The target is an EAL domain-containing protein from Pseudomonadaceae.

Target sequence: MLNQAPRDTQDVEFDEQFFLAFEIQVLQKALPAFEEASRFARDRGLRCCVELITNAEGHPELSLSATQRDDLPDSCYRLIADPAAQGIVHEEFTAVNRRTRRQGARLATLTSRSLELQLEAFFMHAFGMRLDYNVLRLDYSYEHASGL

Starting binder sequence: VRSRVRFLMALFEFILSKKGTRVEATIYKKKVGYDVVVDYFRPGESEVSFRFVFKISDEGYPEFLSALKDFLREERENGLNAVLGPVKIQ

This is the structural model for those sequences.
């Protein structure tokens, strides 16, 4: 690694401002969506884990990993901050066929509904599992009608 | 560092929606800076459900640690099992 290339303060601040914007979207949109999908999937027998880490490139990454059994490889849906594009990468890995699909998008396109659609597609592709958020939310609301 | 403190405080609201859970924070001192891992466990489970990893500079650590302690104290006041482990050297 020729790793001591001088850093421009503008480059560092520009990336850090973008990472902050990404993390705000994660808190406001993605974590609630990933948690809800994880709960529905766990109720159907999947093991799920949600992680927010800094990846090898130093970029924030939120992932949902899931599997039907601990001895099977995980399928994974990731949101990856891409400061060069000032956007996000949606990455879907389905273990059943070992396929990876990637799609770049602008940060502004990250909405609760777009994430729900992406998560519904992920669980269908990876497990043949249909998560209909409108139905699942009615069931959840009925079962947990108090107190957050 | 201020963005990380605000992110931690916002996690407080997210985690409160999961009453009855266990929260464990582990701090790793690196050669430069700290890695702070916050693990969230559903009631009665040994497998982590959510994991958040913060990379904090040496300069930002005291403010972040103060906020982390406040966060864990508030979780305990709300009836959650929230703990901060000893700092581990790596």
């Amino acid at each position: 690694m020729l790793n001591q290339a001088p850093r421009d303060t503008q480059d560092v601040e520009f990336d850090e401002q973008f990472f902050l914007a990404f993390e705000i979207q994660v808190l406001q949109k993605a974590l609630p969506a990933f948690e809800e999908a994880s709960r529905f999937a766990r109720d159907r027998g999947l093991r799920c884990c949600v992680e927010l880490i800094t990846n090898a490139e130093g970029h924030p990454e939120l992932s949902l990993s899931a599997t039907q059994r601990d001895d099977l490889p995980d399928s994974c849906y990731r949101l990856i901050a891409d400061p060069a594009a000032q956007g996000i990468v949606h990455e879907e890995f389905t273990a059943v066929n070992r396929r990876t699909r990637r799609q770049g998008a602008r940060l502004a396109t990250l909405t609760s509904r777009s994430l729900e659609l992406q998560l519904e597609a992920f669980f269908m592709h990876a497990f043949g599992m249909r998560l209909d958020y409108n139905v699942l939310r009615l069931d959840y609301s009925y079962e947990h009608a108090s107190g957050l | 560092v201020r963005s990380r403190v605000r992110f931690l405080m916002a996690l407080f609201e997210f985690i409160l929606s999961k009453k009855g859970t266990r929260v464990e924070a582990t701090i790793y001192k690196k050669k430069v800076g700290y890695d702070v891992v916050v693990d969230y466990f559903r009631p009665g489970e040994s497998e982590v459900s959510f994991r958040f990893v913060f990379k904090i500079s040496d300069e930002g650590y005291p403010e972040f640690l103060s906020a982390l302690k406040d966060f864990l104290r508030e979780e305990r006041e709300n009836g959650l099992n929230a703990v901060l482990g000893p700092v581990k050297i790596q």

All structures and binding outcomes described here are computed predictions, not measurements.

## Variant 1: Ser49→Met

Ser49, on the binder's third strand, forms a backbone hydrogen bond with target Val50. With methionine here, predicted binding is weaker, and the starting sequence remains the working design. The binder can no longer be placed reliably on the target. Methionine has the same backbone groups, so its longer side chain may be what disturbs the pairing.

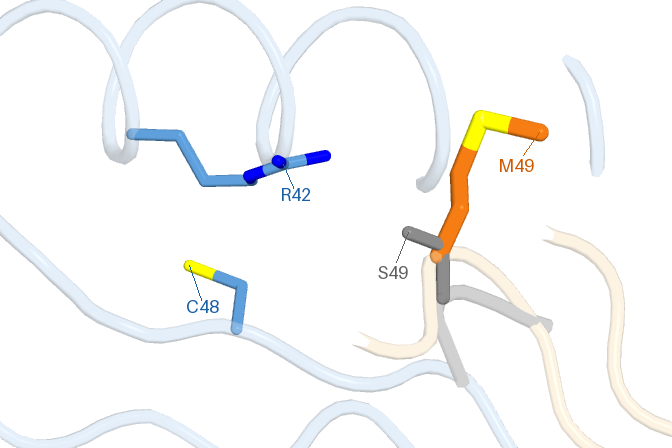
Ser49→Met, with the old side chain in gray, the new one in orange, and target Arg42 and Cys48 in blue. The close-ups each come from a single predicted structure, whose polar contacts are dashed; a bond that most other predictions lack is treated as absent in the text.

## Variant 2: Arg2→Ser and Thr21→Gly

Both replacements fall in binder loops, at positions without lasting target contact. The variant is expected to be a stronger binder and becomes the working design. Neither new residue engages the target, and binder Leu11 loses its contact with target Leu27. The contacts do not explain the gain, nor can it be assigned to either replacement.

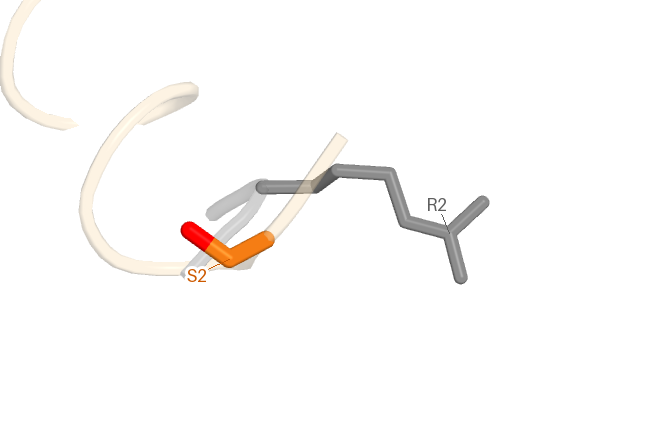
Arg2→Ser, with no target residue near enough to show.

## Variant 3: Phe7→Arg

Phe7, in the binder's first helix, rests against target Glu23, Leu27 and Leu52. The predicted effect of arginine is negative, so Phe7 stays. Arg7 forms a salt bridge with Glu23 but touches neither leucine, while the bridges from binder Arg4 to target Glu23 and binder Arg51 to target Glu51 disappear. The new charge pair probably cannot repay the lost nonpolar packing.

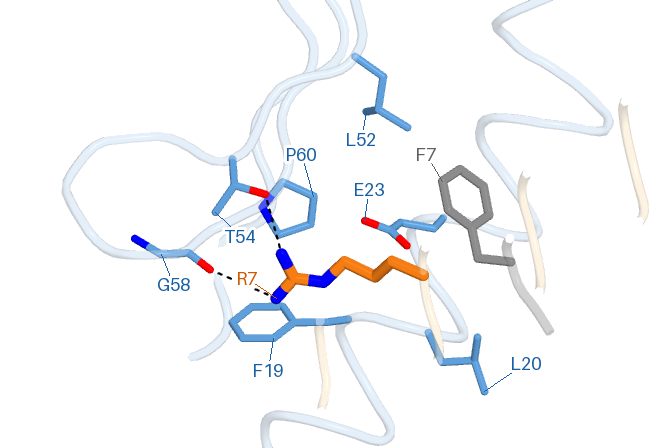
Phe7→Arg among target residues including Leu20, Glu23 and Leu52.

## Variant 4: Lys19→Ser and Val53→Leu

Binder Lys19 is a loop residue with no persistent target contact. Val53, on the third strand, shares a backbone hydrogen bond with target Leu52 and lies against target Ile53. Predicted binding is essentially unchanged, and neither replacement is kept. Leu53 preserves both interactions, suggesting that either aliphatic side chain fits. Elsewhere, binder Ala10 and Leu11 reach target Leu27 and Leu52, respectively, while binder Phe52 parts from target Leu31.

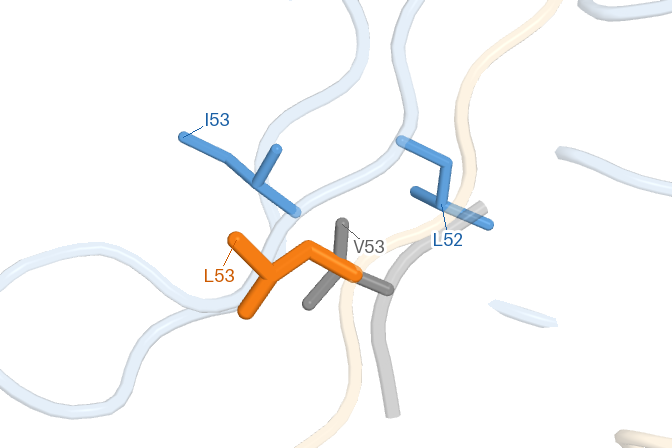
Val53→Leu beside target Leu52 and Ile53.

## Variant 5: Phe7→Gln

A neutral amide replaces the binder ring that meets target Glu23, Leu27 and Leu52. This variant is expected to be a weaker binder and is set aside. Gln7 hydrogen-bonds to Glu23 and touches target Leu20, but leaves Leu27 and Leu52. Binder Ala10 and Leu11 pick up contact with Leu27, while binder Arg51 loses its salt bridge. Even without a charge, a polar group seems ill suited to this leucine-rich patch.

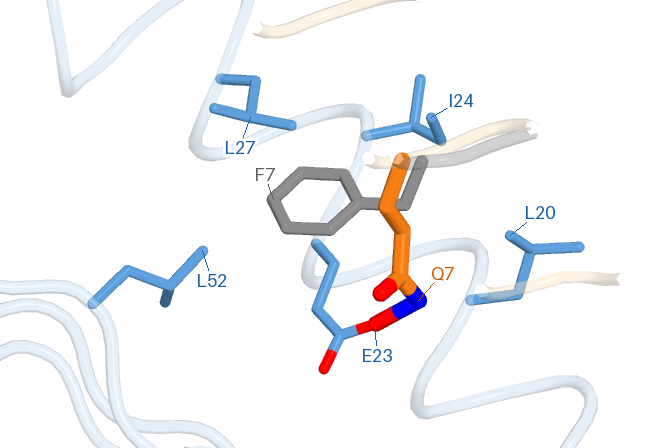
Phe7→Gln with target Leu20, Glu23, Ile24, Leu27 and Leu52.

## Variant 6: Arg4→Gln

Arg4, early in the binder's first helix, forms a salt bridge with target Glu23. Predicted binding is weaker with glutamine, and the working design keeps arginine. Gln4 finds no stable partner, which suggests that the charge pair helps anchor this end of the helix. Binder Arg51 also loses its bridge to target Glu51, and binder Lys55 its contact with target Thr54.

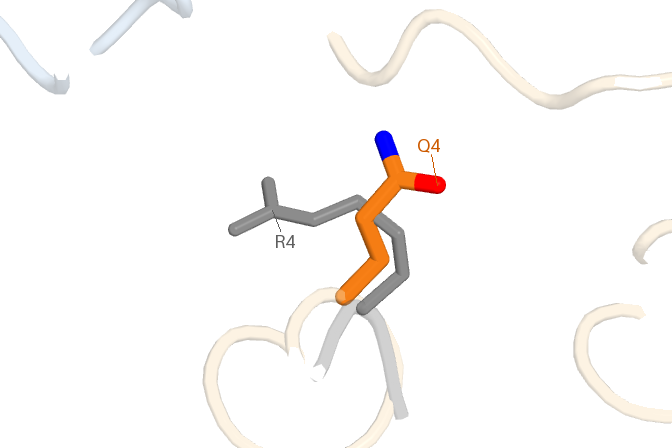
Arg4→Gln, with the previous binder superimposed on the new pose and no target residue close enough to draw.

## Variant 7: Lys18→Asn

At the other end of that helix, binder Lys18 pairs with the carboxylate of target Glu35. The replacement has a negative predicted effect and is dropped. Asn18 makes no lasting target contact, presumably because it is shorter and lacks the positive charge that draws lysine to Glu35.

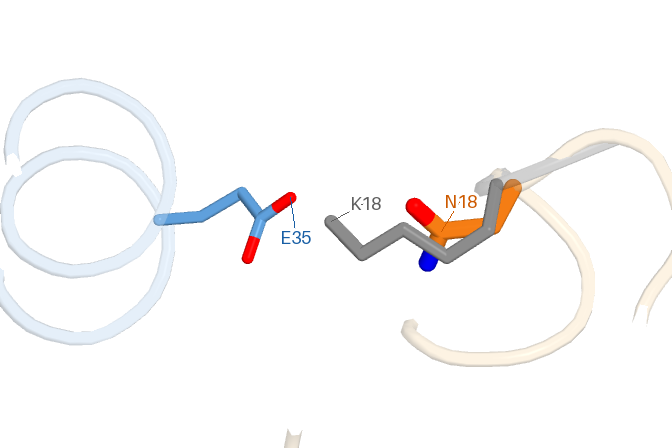
Lys18→Asn with target Glu35.

## Variant 8: Phe52→Glu

Phe52 extends from the binder's third strand to target Leu31 and Leu52. Predicted binding is much weaker with glutamate, so the working design is unchanged. No reliable arrangement of the complex emerges. A likely cause is the cost of removing a carboxylate from water and placing it against leucines, which cannot compensate its charge.

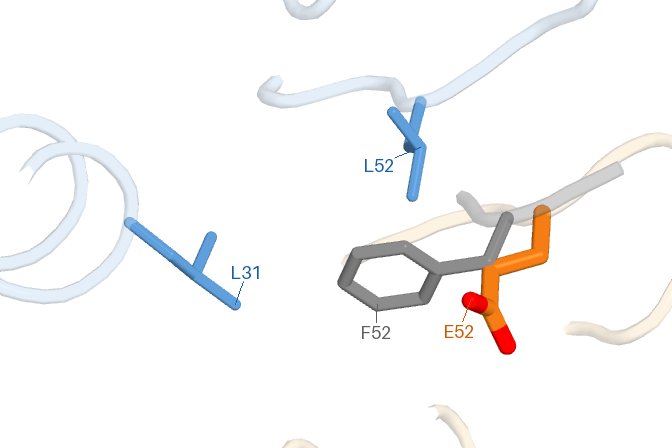
Phe52→Glu beside target Leu31 and Leu52.

## Variant 9: Phe7→Asp and Lys18→Leu

In the binder's first helix, Phe7 contacts target Glu23, Leu27 and Leu52, and Lys18 bridges to target Glu35. Together the replacements have a strongly negative predicted effect, and both are discarded. The binder's placement becomes uncertain. Aspartate would bring negative charge near Glu23 while removing nonpolar surface, and leucine cannot form a salt bridge, but their shares of the loss cannot be separated.

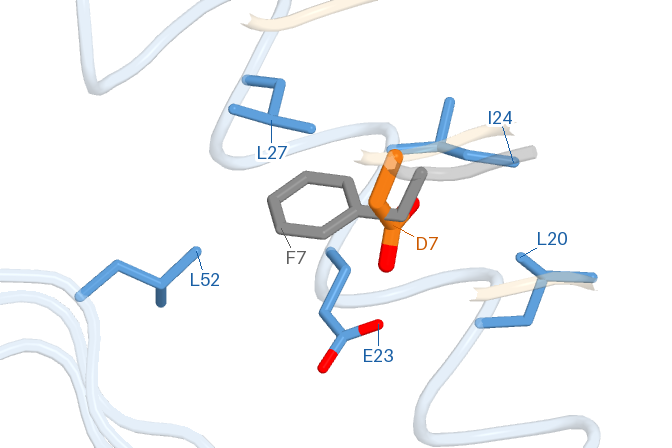
Phe7→Asp with target Leu20, Glu23, Ile24, Leu27 and Leu52.

## Variant 10: Phe14→Lys and Thr26→Glu

Phe14, in the binder's first helix, lies against target Leu31 and Pro32, whereas Thr26, on its first strand, has no regular target partner. The variant is expected to be a much weaker binder and is not retained. Neither new residue holds a target contact. The salt bridges of binder Lys18 and Arg51 vanish, as does the contact between binder Phe52 and target Leu31. Losing the Phe14 ring is the more plausible cause, although it is not tested alone.

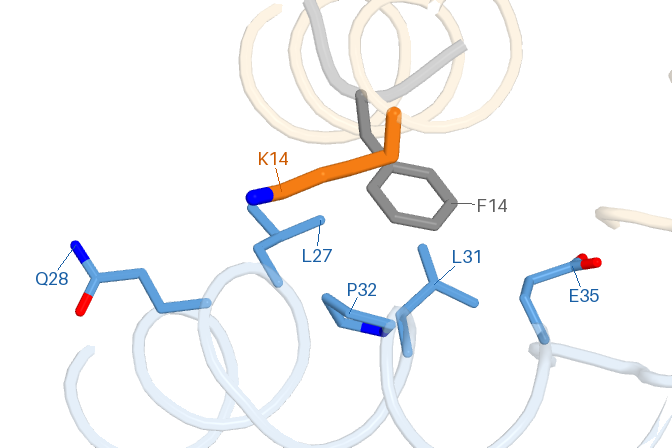
Phe14→Lys with target Leu27, Gln28, Leu31, Pro32 and Glu35.

## Variant 11: Glu75→Leu

Glu75 belongs to the binder's second helix and makes no sustained target contact. With leucine, predicted binding is much stronger, and the replacement joins the working design. Leu75 does not engage the target either, though binder Arg42 now leans on target Arg39. That hardly accounts for so large a gain. Leucine might stabilize the binder's own fold, but this is conjecture.

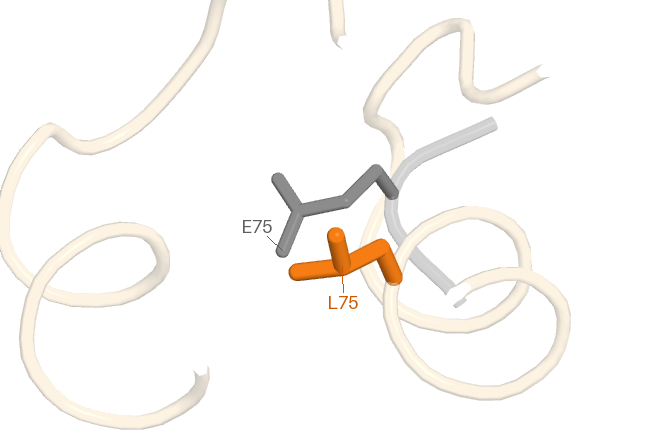
Glu75→Leu, with no target residue close enough to appear.

## Variant 12: Arg51→Gly

Arg51, on the binder's third strand, forms backbone hydrogen bonds with target Val50 and Leu52, while its side chain lies along target Glu51 in a salt bridge. The predicted effect is negative, and arginine stays. Gly51 keeps only the backbone bonds. Among other adjustments, binder Ser49 gains a hydrogen bond to target Glu35 and binder Arg42 loses its bridge to that residue. The missing side-chain interactions and glycine's flexibility may both weaken the strand pairing.

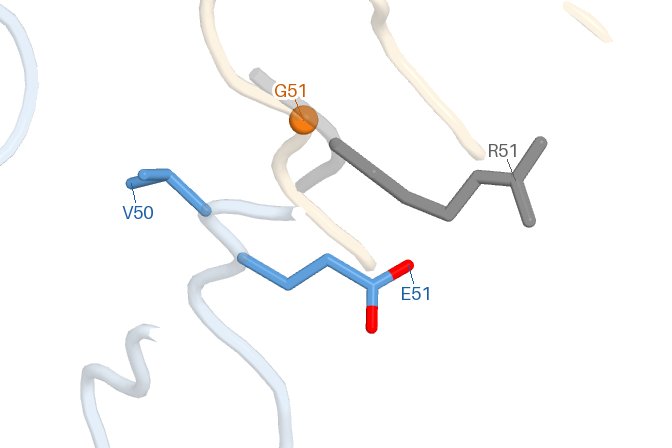
Arg51→Gly alongside target Val50 and Glu51.

## Variant 13: Phe7→His

In the working design, Phe7 now touches target Leu20 as well as Glu23, Leu27 and Leu52. Histidine is expected to give a weaker binder and is not adopted. His7 retains only Leu20, and the binder shifts: its Arg4 meets target Glu16 and Phe19, while its Phe14 leaves target Leu27 and Leu31. A smaller, more polar ring apparently fails to hold the helix in place.

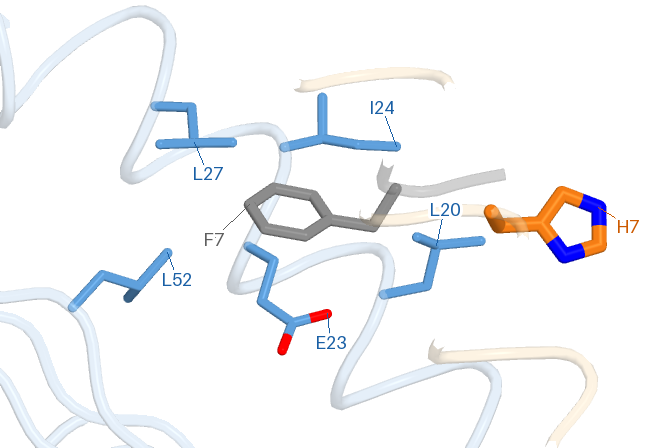
Phe7→His with target Leu20, Glu23, Ile24, Leu27 and Leu52.

## Variant 14: Arg42→Met

The binder's Arg42, in a loop, forms a salt bridge with target Glu35 and rests against target Arg39. Predicted binding is far weaker after the replacement, which is rejected. Met42 only grazes Glu35 and the target's own Arg42, and the latter loses its salt bridge with binder Glu47. Methionine is long but uncharged, so the loss probably reflects a disrupted network of charge pairs.

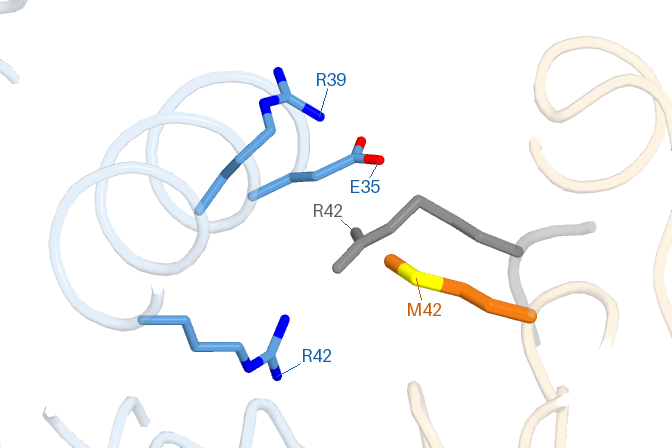
Binder Arg42→Met with target Glu35, Arg39 and Arg42.

## Variant 15: Ser3→Trp and Phe50→Gly

Ser3, in the binder's first helix, just brushes target Glu16 and Leu20. Phe50, on the third strand, sits against target Leu31, Glu35 and Val50. The predicted effect is strongly negative, and neither replacement is carried forward. The modelled complex has no dependable geometry. Removing the Phe50 ring likely leaves a cavity between the target's helix and strand, though the bulky tryptophan could also contribute.

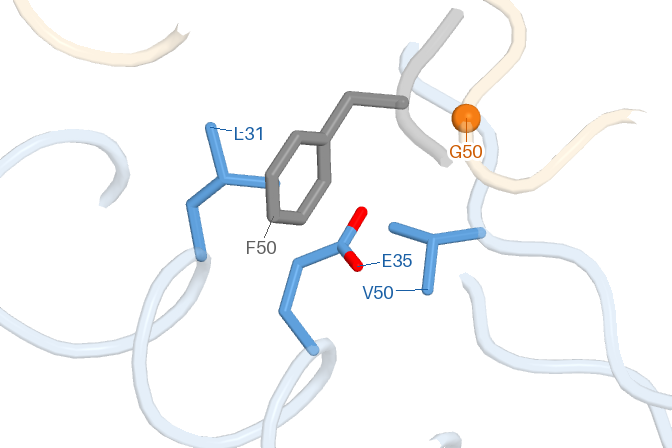
Phe50→Gly with target Leu31, Glu35 and Val50.

## Variant 16: Arg6→Gln and Tyr61→Phe

Arg6, in the binder's first helix, touches target Leu20, while Tyr61, in the second, has no consistent target contact. Predicted binding stays about the same, and the working design is left as it is. Gln6 still meets Leu20, and Phe61 gains no partner. The Leu20 contact seems not to require a charge, perhaps because both side chains offer methylene groups.

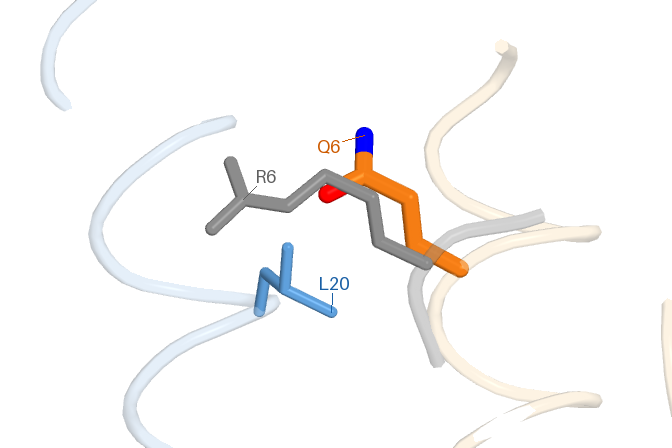
Arg6→Gln next to target Leu20.

## Variant 17: Phe7→Tyr and Glu74→Arg

Binder Phe7 contacts target Leu20, Glu23, Leu27 and Leu52, whereas Glu74, in the binder's second helix, has no steady partner on the target. The pair is expected to make a weaker binder and is not kept. Tyr7 touches target Leu20 and Ile24, and Arg74 stays unengaged. The binder shifts much as it does with histidine, drawing its Phe14 off target Leu27 and Leu31. This resemblance points to tyrosine's polar hydroxyl, without excluding a role for Arg74.

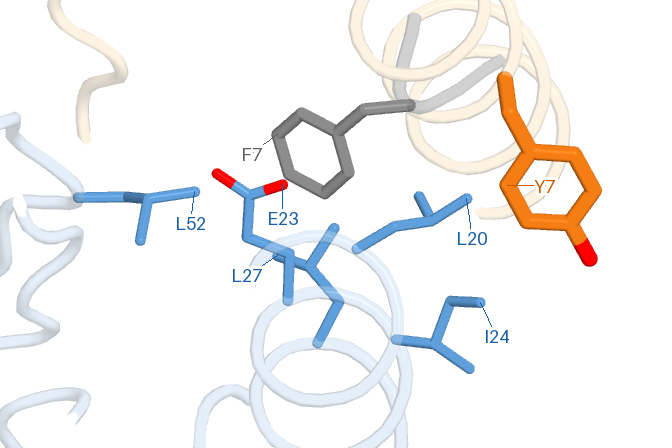
Phe7→Tyr with target Leu20, Glu23, Ile24, Leu27 and Leu52.

## Variant 18: Phe52→Val

Valine replaces the ring on the binder's third strand that contacts target Leu31 and Leu52. The predicted effect is positive, and this variant becomes the working design. Val52 keeps only Leu52, but binder Phe7, Phe14 and Glu47 gain packing against target Ile24, Pro32 and Arg42, respectively. Unlike glutamate, valine keeps the site nonpolar. It also favors strands, and its smaller size may let its neighbors settle closer to the target.

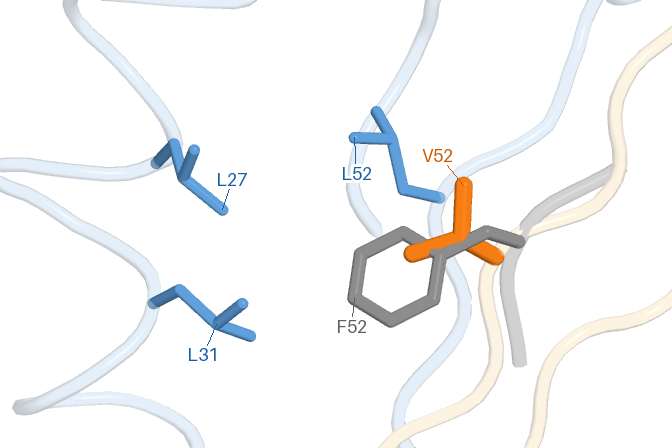
Phe52→Val with target Leu27, Leu31 and Leu52.

## Variant 19: Phe7→Leu

Binder Phe7 now spans target Leu20, Glu23, Ile24, Leu27 and Leu52. The predicted effect of leucine is roughly neutral, and Phe7 is retained. Leu7 keeps steady contact only with Glu23, while binder Leu11 takes over from binder Phe14 against target Leu27. The contacts alone do not explain this tolerance, but comparison with the polar replacements suggests that hydrophobic character matters more here than aromaticity.

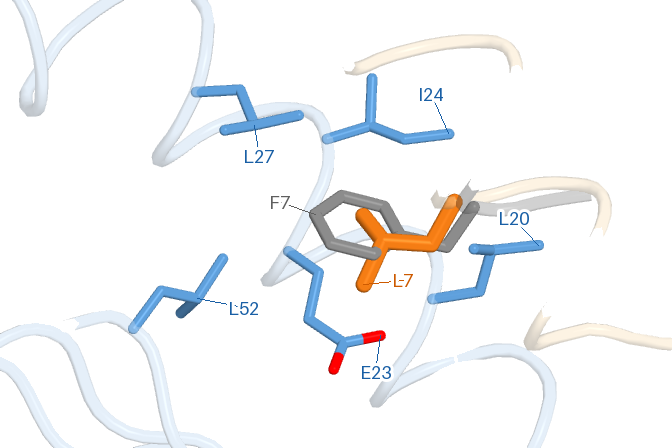
Phe7→Leu with target Leu20, Glu23, Ile24, Leu27 and Leu52.

## Final design and target preferences

The best design overall is variant 18, which carries Arg2→Ser, Thr21→Gly, Phe52→Val and Glu75→Leu. Its interface is modelled with confidence, and its predicted binding is much stronger than that of the starting binder.

Final binder sequence: VSSRVRFLMALFEFILSKKGGRVEATIYKKKVGYDVVVDYFRPGESEVSFRVVFKISDEGYPEFLSALKDFLRELRENGLNAVLGPVKIQ

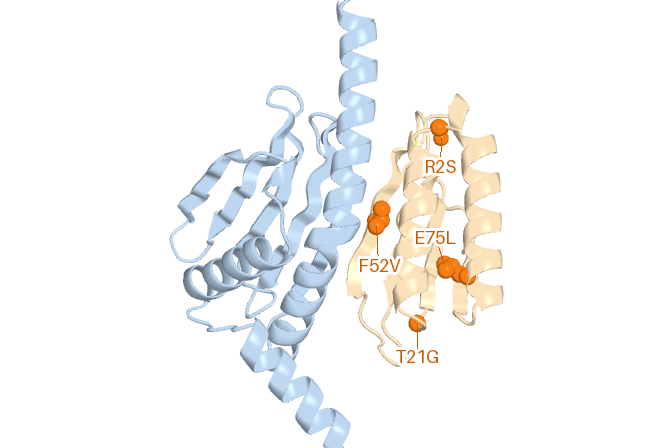
The final complex, with the target in pale blue, the binder in pale orange, and side chains that differ from the start as orange spheres.

The predictions favor a binder that pairs a strand with the target's strand and lays a helix against its helical surface. Binder positions 51 and 53 supply backbone hydrogen bonds to target Val50 and Leu52, with valine or leucine acceptable at 53. The target's hydrophobic patch, including Leu27, Leu31 and Leu52, is best matched by phenylalanine or leucine at binder position 7 and compact valine at 52. Phenylalanine also appears preferred at 14 and 50, although that evidence comes from paired replacements.

Around this core, the predictions favor complementary charge: binder Arg4 for target Glu23, binder Lys18 for target Glu35, and binder Arg51 for target Glu51. Arginine is also preferred at binder position 42, even though in the final model it lies near the like-charged target Arg39 and no longer bridges to Glu35. Outside the interface, binder Leu75 is strongly favored for reasons that remain unclear.

Predicted binding suffers from polar or charged residues in the hydrophobic core, even when they form new hydrogen bonds or salt bridges. These are best avoided, as are methionine at binder position 49, glycine at 51, and removal of the positive charges at 4, 18 and 42.